Designing a minibinder for a YbjN domain protein

The surface this binder covers, on a YbjN domain-containing protein from Butyricicoccus, runs from a set of arginine-bearing strands, across loops that mix charged side chains with methionine and proline, to a helix that displays leucine and tyrosine. The binder has 65 residues, arranged in four helices with a loop between the second and third. All structures and binding effects described here are inferred by computation, not observed in experiments.

Target sequence: MAFDLKQIAKYYKEDMQLNFALEEENNRIRFSMDTEAMKEVRFMAYKENPHTMLFLTYLPMKVEEDKRAAVAEYLTRANYGLHVGNFEMDMTDGEVRYKTTGVADENTMPGLDVIRRLTYVGFSMFDRYVPSLLSILYGGKTAEEAIAEAEKDMH

Starting binder: SDYFDELRAKMSPESREAYDEHWANWDEYDWDGAGDDYDELWDEMVDDFNEVLRKYPDILEAYVQ

A model of the two together, with the target as the first chain:
């Protein structure tokens, strides 16, 4: 009773009313949707192995090479306080994603409420942190200024 | 409408046109039917958007203002 991609797809269709592609040959479910802050945010639920699911949310832009160090610091500062999942950036090409991870054993997998949370946390974190990430890209803010902006109401 | 309408209103007319054209080209694409091409098409869309942002920097300015 390890992770069952068809059961997750059933949750997505019946309980969450999502439109998605189920690609069993690629061990994933994929879709995109708009967040408050960004259009066309790509998502995939990927079965890494029978006991591990990755829930990946992708920024639909890449960070330019000269901004990657500042964005890496910003994301590291954001990550330190996060309880469910983390931001990741590929330093080779500037791709930014949020990753939550589901675990299961031979007898059980997480139910609907856990799957829903693992699926949506990345979209919520994009809304919280992406606007200030963009301030580094255009507005010339430092990572420290951007994180202070993003977290100003969290004191 | 909403956040995106307000965002677009902050852009110059030229930048708004480029922004709208980018998304018109990609929002109506049949992503569910892309099959084996999905990952390459996604990468193409992202690269196209990065180019639009590079050519029209007030698009990013609209996001942070």
């Amino acid at each position: 009773m390890a992770f069952d991609l068809k059961q997750i797809a059933k949750y997505y269709k019946e309980d969450m009313q999502l439109n998605f592609a189920l690609e069993e040959e690629n061990n994933r479910i994929r879709f995109s949707m708009d967040t408050e802050a960004m259009k066309e945010v790509r998502f995939m639920a990927y079965k890494e192995n029978p006991h591990t699911m990755l829930f990946l949310t992708y920024l639909p832009m890449k960070v330019e090479e000269d901004k990657r160090a500042a964005v890496a610091e910003y994301l590291t500062r954001a990550n330190y306080g996060l309880h469910v999942g983390n931001f990741e950036m590929d330093m080779t090409d500037g791709e930014v994603r949020y990753k939550t991870t589901g675990v299961a054993d031979e007898n059980t997998m997480p139910g609907l409420d856990v799957i829903r949370r693992l699926t949506y946390v990345g979209f919520s974190m994009f809304d919280r942190y992406v606007p200030s990430l963009l301030s580094i890209l255009y507005g010339g803010k430092t990572a420290e200024e951007a994180i202070a902006e993003a977290e100003k109401d969290m004191h | 409408s909403d956040y995106f309408d307000e965002l677009r209103a902050k852009m110059s007319p030229e930048s708004r046109e480029a922004y709208d054209e980018h998304w018109a080209n990609w929002d109506e694409y049949d992503w569910d039917g892309a099959g084996d091409d999905y990952d390459e098409l996604w990468d193409e869309m992202v690269d196209d958007f990065n180019e639009v942002l590079r050519k029209y920097p007030d698009i990013l300015e609209a996001y942070v203002q």

Each candidate mutates the binder and is compared with the parent, the best design up to that point.

1. G35A/F49I changes Gly35, a loop residue that grazes the target's Glu23 and Arg30, and Phe49, which rests on the target's Met61 from helix 3. The calculation strongly disfavors the pair. Both new residues keep the same neighbors, but the binder shifts on the target, and its Asp39 loses a salt bridge to the target's Arg42. The loop may need glycine's flexibility, or a branched isoleucine may fill the ring's space poorly. The parent stays.

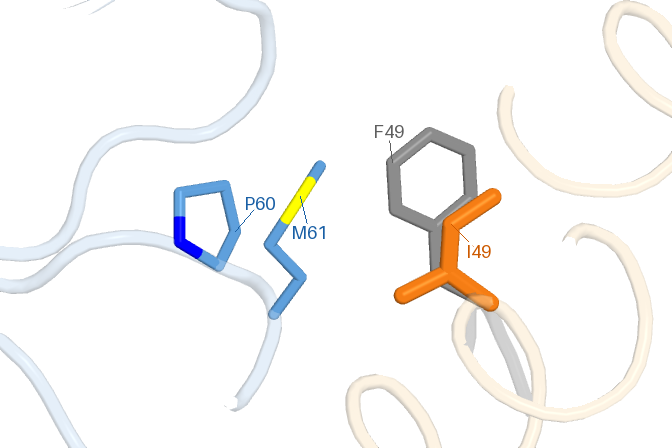
F49I beside the target's Pro60 and Met61, with the old side chain in gray, the new one in orange and target residues in blue. Here and below, any dashes link polar atoms that lie close in one sampled model; the text counts only contacts that most of the models share.

2. L7I/D32N alters Leu7 in helix 1, which has no lasting contact with the target, and Asp32 in the loop, which skims the target's Phe20, Ala21 and Arg30. This candidate is predicted to bind more tightly and becomes the parent. Ile7 stays out of the interface, while Asn32 settles against Phe20. A neutral amide is plausibly easier to bury beside an aromatic ring than a carboxylate, though the two mutations are not tested apart.

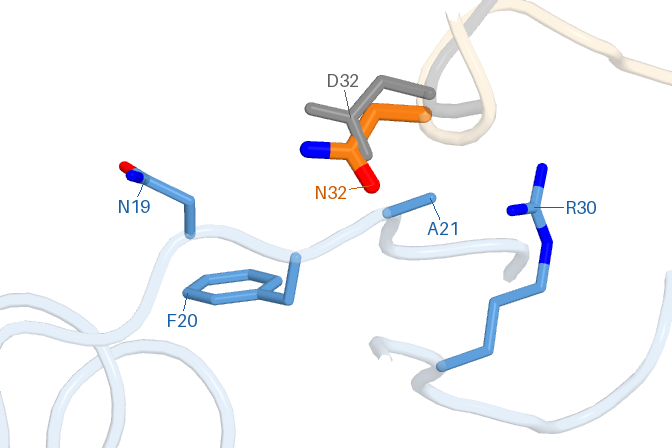
D32N with the target's Asn19, Phe20, Ala21 and Arg30.

3. Y3K replaces a helix 1 tyrosine that lies against the target's Glu36 and Ala37. The mutation is predicted to boost binding and is carried forward. Lys3 keeps only the Glu36 contact, and elsewhere the binder's Tyr38 gains a hydrogen bond to the target's Arg42. A positive charge probably suits this acidic loop, especially on so acidic a binder, although no salt bridge appears.

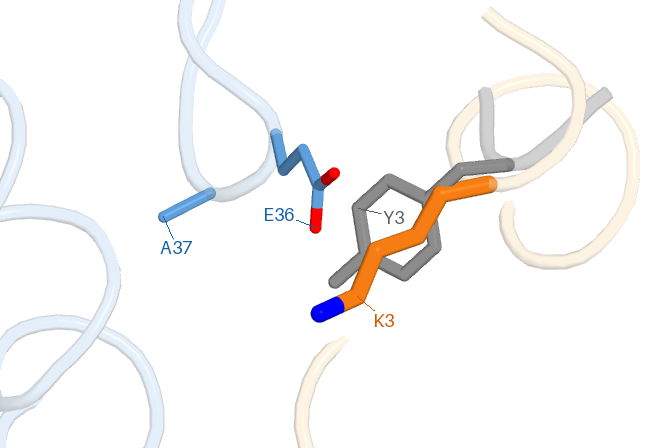
Y3K next to the target's Glu36 and Ala37.

4. In D27G/E61A, the outgoing Asp27 of helix 2 forms a salt bridge with the target's Lys39 but also sits near its acidic Asp34 and Glu40. Glu61, in helix 4, leans on the target's Tyr138 and hydrogen-bonds to it. The calculation favors this candidate, and both mutations join the parent. Gly27 only brushes Glu40, and Ala61 touches Tyr138 without the hydrogen bond. Relief from like-charge repulsion may outweigh the lost polar contacts.

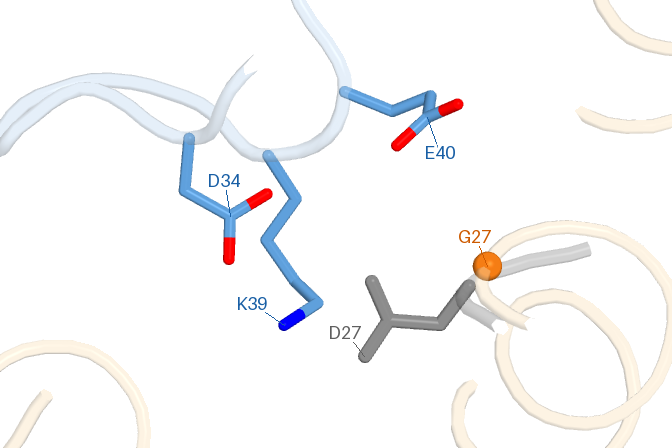
D27G with the target's Asp34, Lys39 and Glu40.

5. D39E/L60W lengthens Asp39, the helix 3 partner of the target's Arg28 and Arg42, and enlarges Leu60, which nestles against the target's Leu134 and Tyr138 from helix 4. Predicted binding falls sharply, so neither is kept. Glu39 retains its salt bridges and Trp60 reaches further, to the target's Ser135 and Gly139. However, the binder's Tyr38 loses its hydrogen bond, and its Met45 and Asn50 lose some packing. The larger side chains may gain local contact by unseating helix 3.

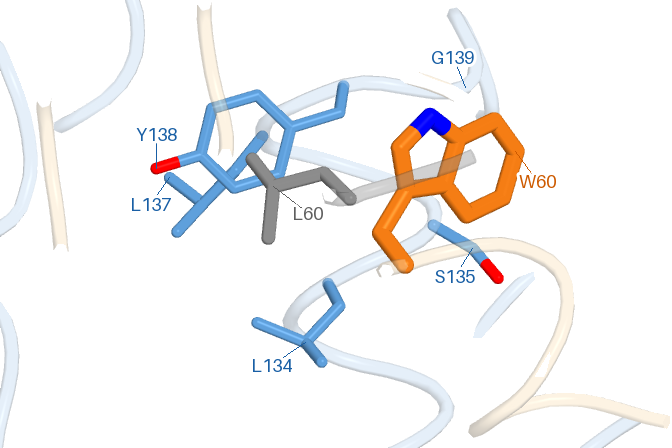
L60W along the target's Leu134, Ser135, Tyr138 and Gly139.

6. Y38E/V64A swaps out Tyr38, which lies on the target's Arg30 and Arg42 and hydrogen-bonds to the latter, and Val64, which sits on the target's Leu134 and Ser135. The result is predicted to bind more weakly and is dropped. Glu38 forms salt bridges with both arginines, and Ala64 keeps valine's partners, but the binder's Asn32 moves from the target's Phe20 to Asn19. Exposed charge pairs may not replace a ring lying against arginine, and alanine also buries less surface.

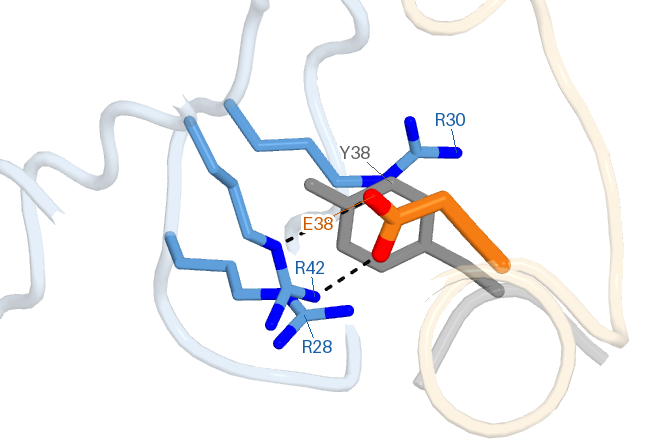
Y38E among the target's Arg28, Arg30 and Arg42.

7. Y38W/D39L changes both residues facing the target's arginines: Tyr38 on Arg30 and Arg42, and Asp39, paired with Arg28 and Arg42. It is predicted to be very harmful, and the parent stands. Trp38 covers the same arginines without the hydrogen bond, while Leu39 hardly reaches Arg28. Stripping polar partners from a positively charged patch is a likely cause.

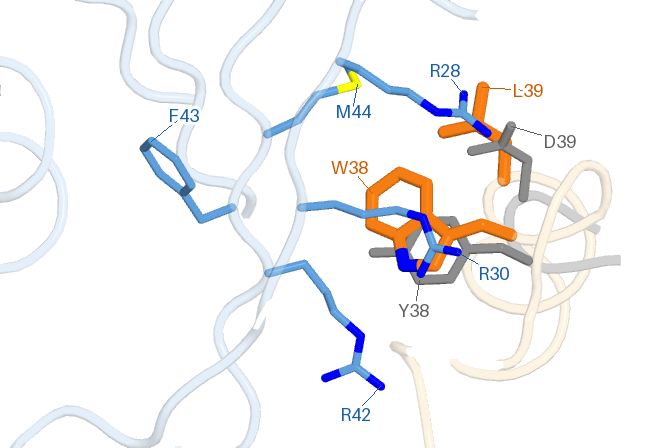
Y38W/D39L facing the target's Arg28, Arg30 and Arg42.

8. A61E restores the original glutamate where Ala61 touches the target's Tyr138. Predicted binding is essentially unchanged, and alanine stays. The hydrogen bond to Tyr138 returns but seems to be worth little, perhaps because water competes for it. This suggests that the gain in candidate 4 comes mainly from D27G.

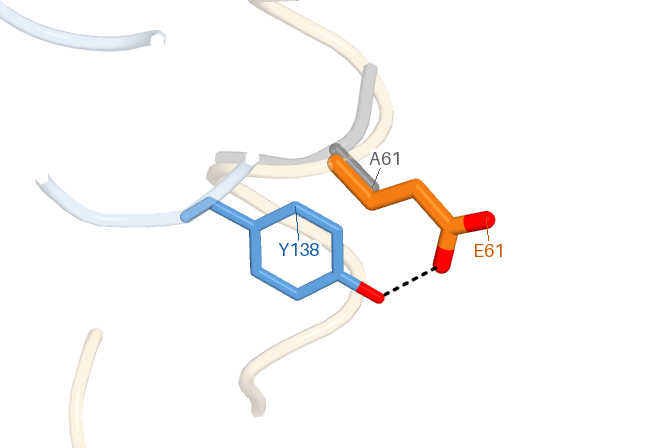
A61E beside the target's Tyr138.

9. Y38D/F49L removes Tyr38 from the target's Arg30 and Arg42, along with Phe49, which in this parent only lightly contacts the target's Met38, Pro60 and Met61. The calculation disfavors the combination, and it is set aside. Asp38 pairs with Arg30 and makes a backbone hydrogen bond with Arg42, but it also approaches the target's acidic Glu23. Leu49 no longer reaches Met38. Repulsion and the loss of either ring could all contribute.

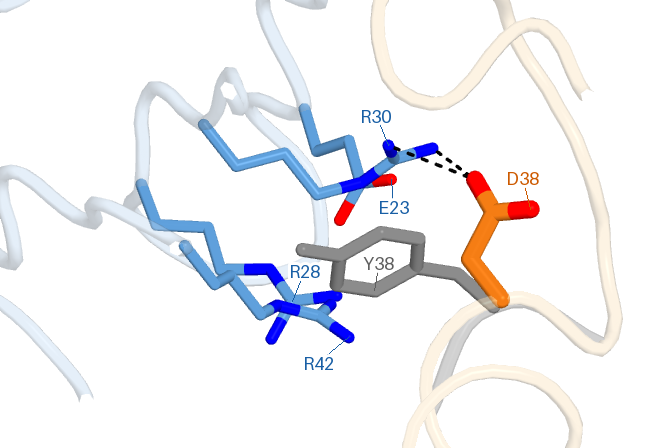
Y38D with the target's Glu23, Arg28, Arg30 and Arg42.

10. E17K reverses the charge of Glu17, a helix 2 residue with no persistent target contact. It is predicted to be harmless but no help, so the parent is retained. Lys17 finds no partner either. Unlike the lysine at position 3, it is probably too far from the target for its charge to matter.

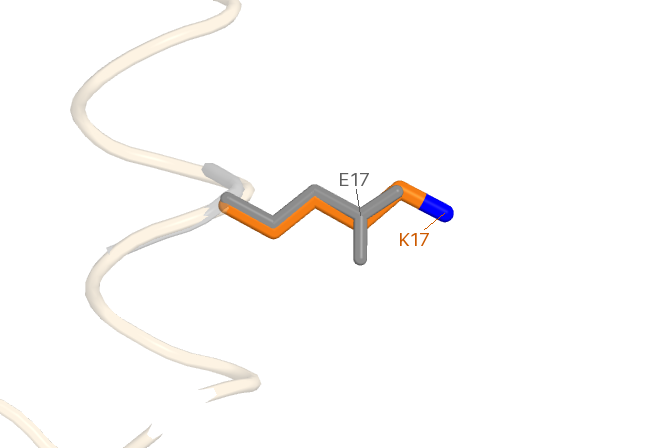
E17K, with no target residue near enough to be drawn.

11. G27S adds a small polar side chain where Gly27 grazes the target's Glu40. The calculation has no real preference, and glycine remains. Ser27 makes the same faint contact. What matters here is probably the absence of a negative charge, more than glycine itself.

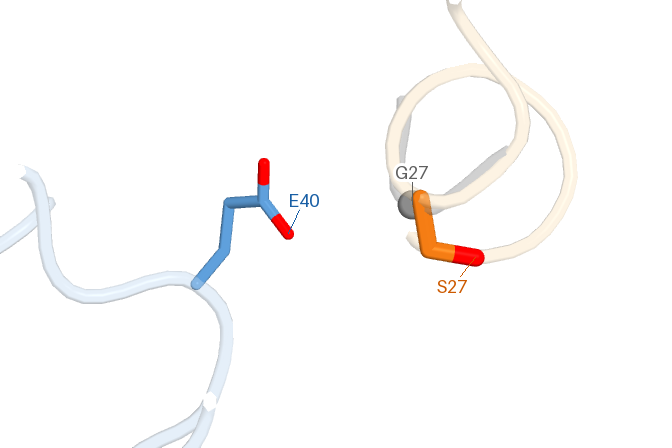
G27S near the target's Glu40.

12. D47W/A61N replaces Asp47 in helix 3, now just within reach of the target's Lys62, and Ala61, which rests on the target's Tyr138. Binding is predicted to diminish greatly, and both are discarded. Trp47 finds no stable contact and Asn61 stays on Tyr138, while the binder's Trp42, Met45 and Asn50 each lose some packing. The mutated residues' own contacts do not explain so large a drop. An exposed tryptophan, or asparagine's poor fit in helices, might be involved.

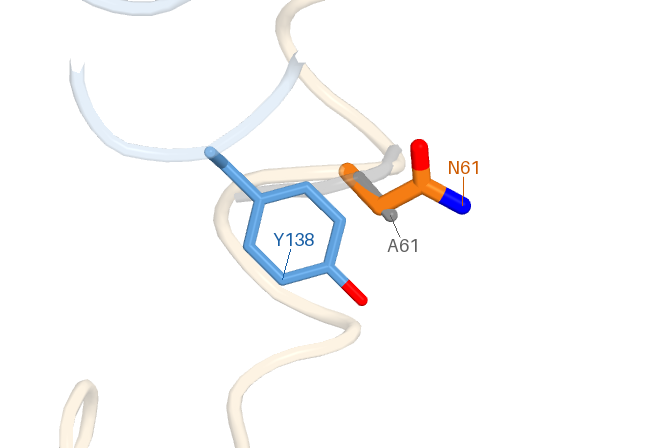
A61N beside the target's Tyr138.

13. A34G/L60I trims Ala34, a loop residue at the edge of the target's Arg30, and reshapes Leu60, which lies on the target's Leu134 and Tyr138. This candidate is predicted to bind much more weakly and is not kept. Gly34 skims the target's Ala21 and Arg30, and Ile60 keeps leucine's partners, but the binder's Asn32 slips off the target's Phe20. Glycine may loosen the loop, or isoleucine's branch near the backbone may sit badly in helix 4.

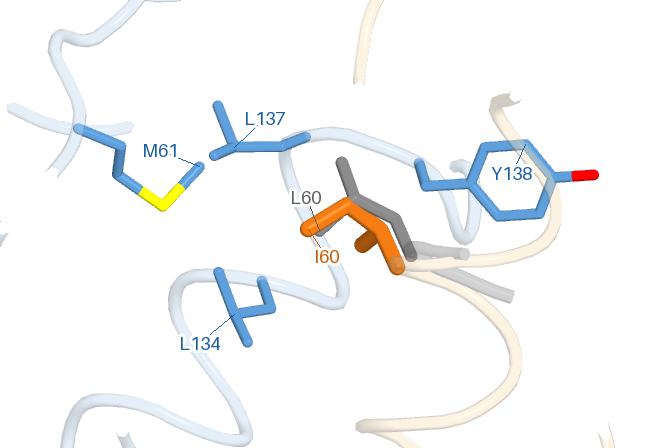
L60I with the target's Met61, Leu134, Leu137 and Tyr138.

14. W31K/V64N changes Trp31, a loop residue with a backbone hydrogen bond to the target's Arg30 and another to its Glu40, and Val64, seated on the target's Leu134 and Ser135. The calculation comes down heavily against it, leaving the parent in place. Lys31 loses those bonds and forms no salt bridge with nearby Glu40. Asn64 hydrogen-bonds to the backbone of Ser135 but leaves Leu134. The binder's Trp42 also comes off Glu40, so losing a loop anchor may disturb the middle of the interface, while a polar residue likely suits Leu134 poorly.

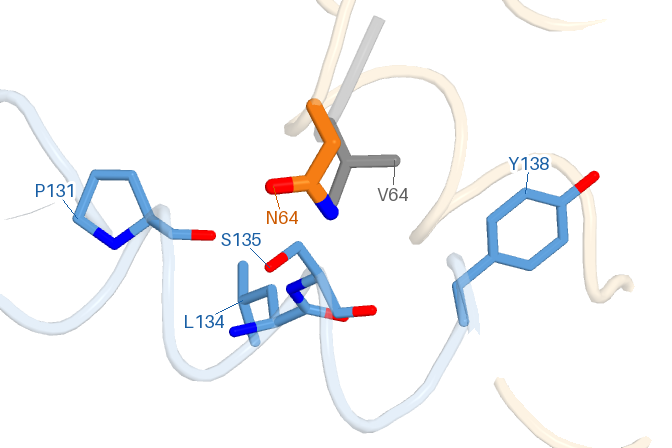
V64N with the target's Pro131, Leu134, Ser135 and Tyr138.

15. F4W/V64I enlarges two hydrophobic residues: Phe4, against the target's Ala37, Met38 and Lys39, and Val64, against its Leu134 and Ser135. The pair is predicted to be harmful and is left behind. Trp4 extends to the target's Glu36, and Ile64 touches what valine did. The contacts give no clear reason for the decline, though either site may already be comfortably filled.

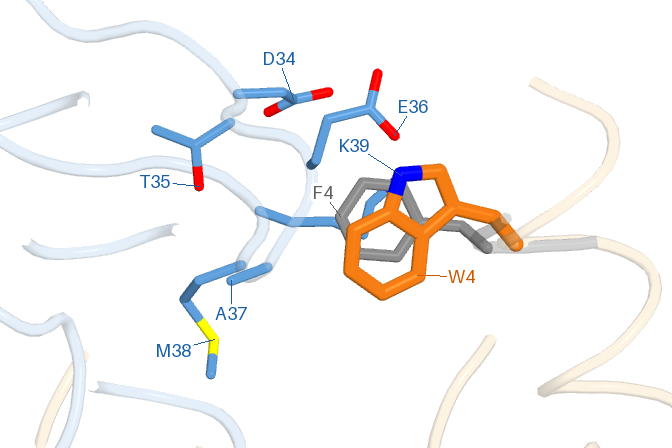
F4W along the target's loop from Asp34 to Lys39.

16. D47S shortens and neutralizes Asp47, which has only a glancing contact with the target's Lys62. The predicted effect is negligible, and the parent is unchanged. Ser47 makes no lasting contact, so the aspartate appears dispensable. Its removal alone is therefore unlikely to explain the result of candidate 12.

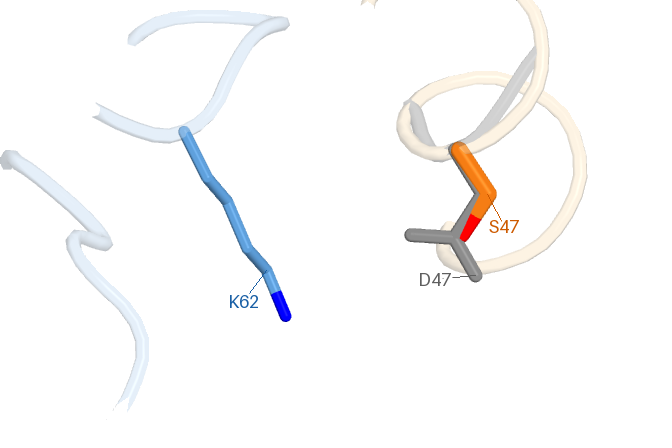
D47S near the target's Lys62.

17. Y19R/F49M replaces Tyr19 in helix 2, which brushes the target's Lys39, and Phe49, at the fringe of the target's Met38, Pro60 and Met61. A large loss of binding is predicted, so neither is adopted. Arg19 puts a positive charge near Lys39, and Met49 loses touch with Met38. Repulsion is one plausible cause. Another is that these rings support the binder's own fold, which would fit the poor predictions for the other Phe49 replacements.

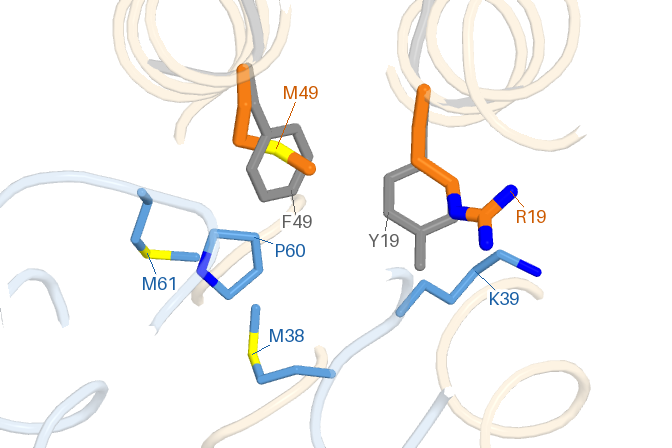
Y19R/F49M with the target's Met38, Lys39, Pro60 and Met61.

18. Y38W/M45Y adds bulk to helix 3 at Tyr38, which contacts the target's Arg30 and Arg42, and at Met45, which lies on the target's Glu40. This candidate is strongly disfavored by the calculation and is not retained. Trp38 spreads to the target's Arg28 and Met44 but again lacks the hydrogen bond to Arg42. Tyr45 reaches the target's Pro60 and hydrogen-bonds to the backbone of its Lys39. The extra contact apparently cannot offset the lost bond, or perhaps crowding by the larger rings.

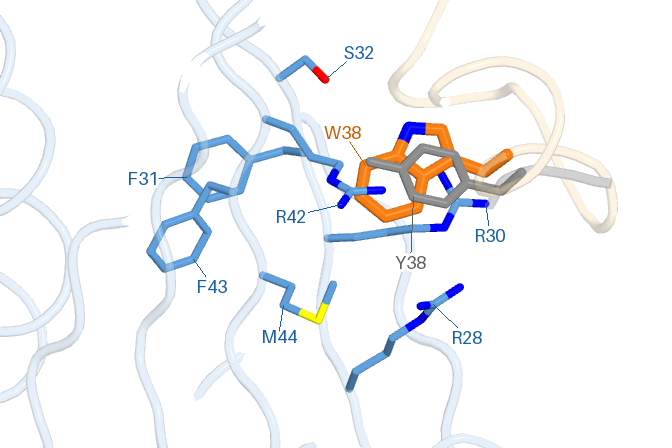
Y38W with the target's Arg28, Arg30, Arg42 and Met44.

The best design overall is candidate 4, carrying Y3K/L7I/D27G/D32N/E61A. It is predicted to bind far more tightly than the starting binder, and its interface is modelled with confidence.

Final binder: SDKFDEIRAKMSPESREAYDEHWANWGEYDWNGAGDDYDELWDEMVDDFNEVLRKYPDILAAYVQ

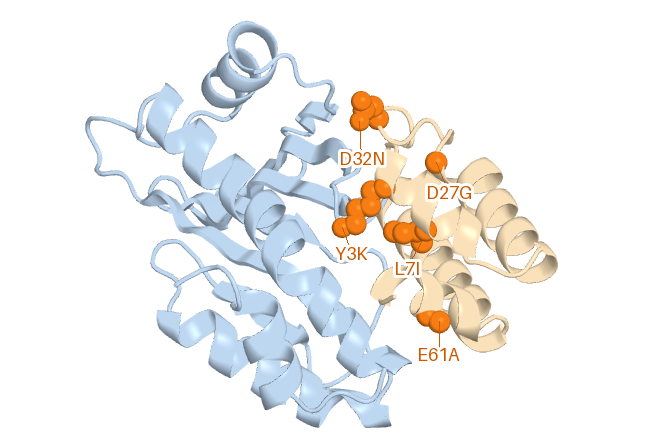
The final complex, with the target in pale blue, the binder in pale orange and the side chains that differ from the start as orange spheres.

Against this target, the predictions favor a binder that matches local charge. They prefer lysine to tyrosine at binder position 3, beside the target's Glu36, and a small neutral residue at 27, near the target's Asp34 and Glu40. A neutral amide at 32 appears to suit the target's Phe20. At the target's Arg28, Arg30 and Arg42, the favored arrangement is the binder's Tyr38, offering a ring and a hydrogen bond, next to Asp39, offering a negative charge.

The binder's Phe4 and Trp23 cover the target's loop around Lys39, while its Trp31, Trp42 and Met45 gather around the target's Glu40. Binder residues Val46, Asn50 and Leu53 hold the stretch from the target's Pro60 to Lys62, with Phe49 close by. On the target's helix around Leu134, the modelled fit relies on the binder's nonpolar Leu60 and Val64 and its aromatic Tyr63. Of these, Trp23, Trp42, Val46, Asn50, Leu53 and Tyr63 are never mutated, so their importance rests on contacts alone. Binder positions 17, 47 and 61 each tolerate at least one alternative with little predicted effect.

The predictions argue against an acid at 27, a positive charge at 19, added bulk at already packed sites, and replacing Trp31, Tyr38 or Phe49. Most of these warnings come from paired mutations, so the blame on any one residue is tentative. Even so, an extra hydrogen bond, salt bridge or patch of contact repeatedly fails to improve predicted binding, and it is worth checking what the rest of the interface gives up to make room for it.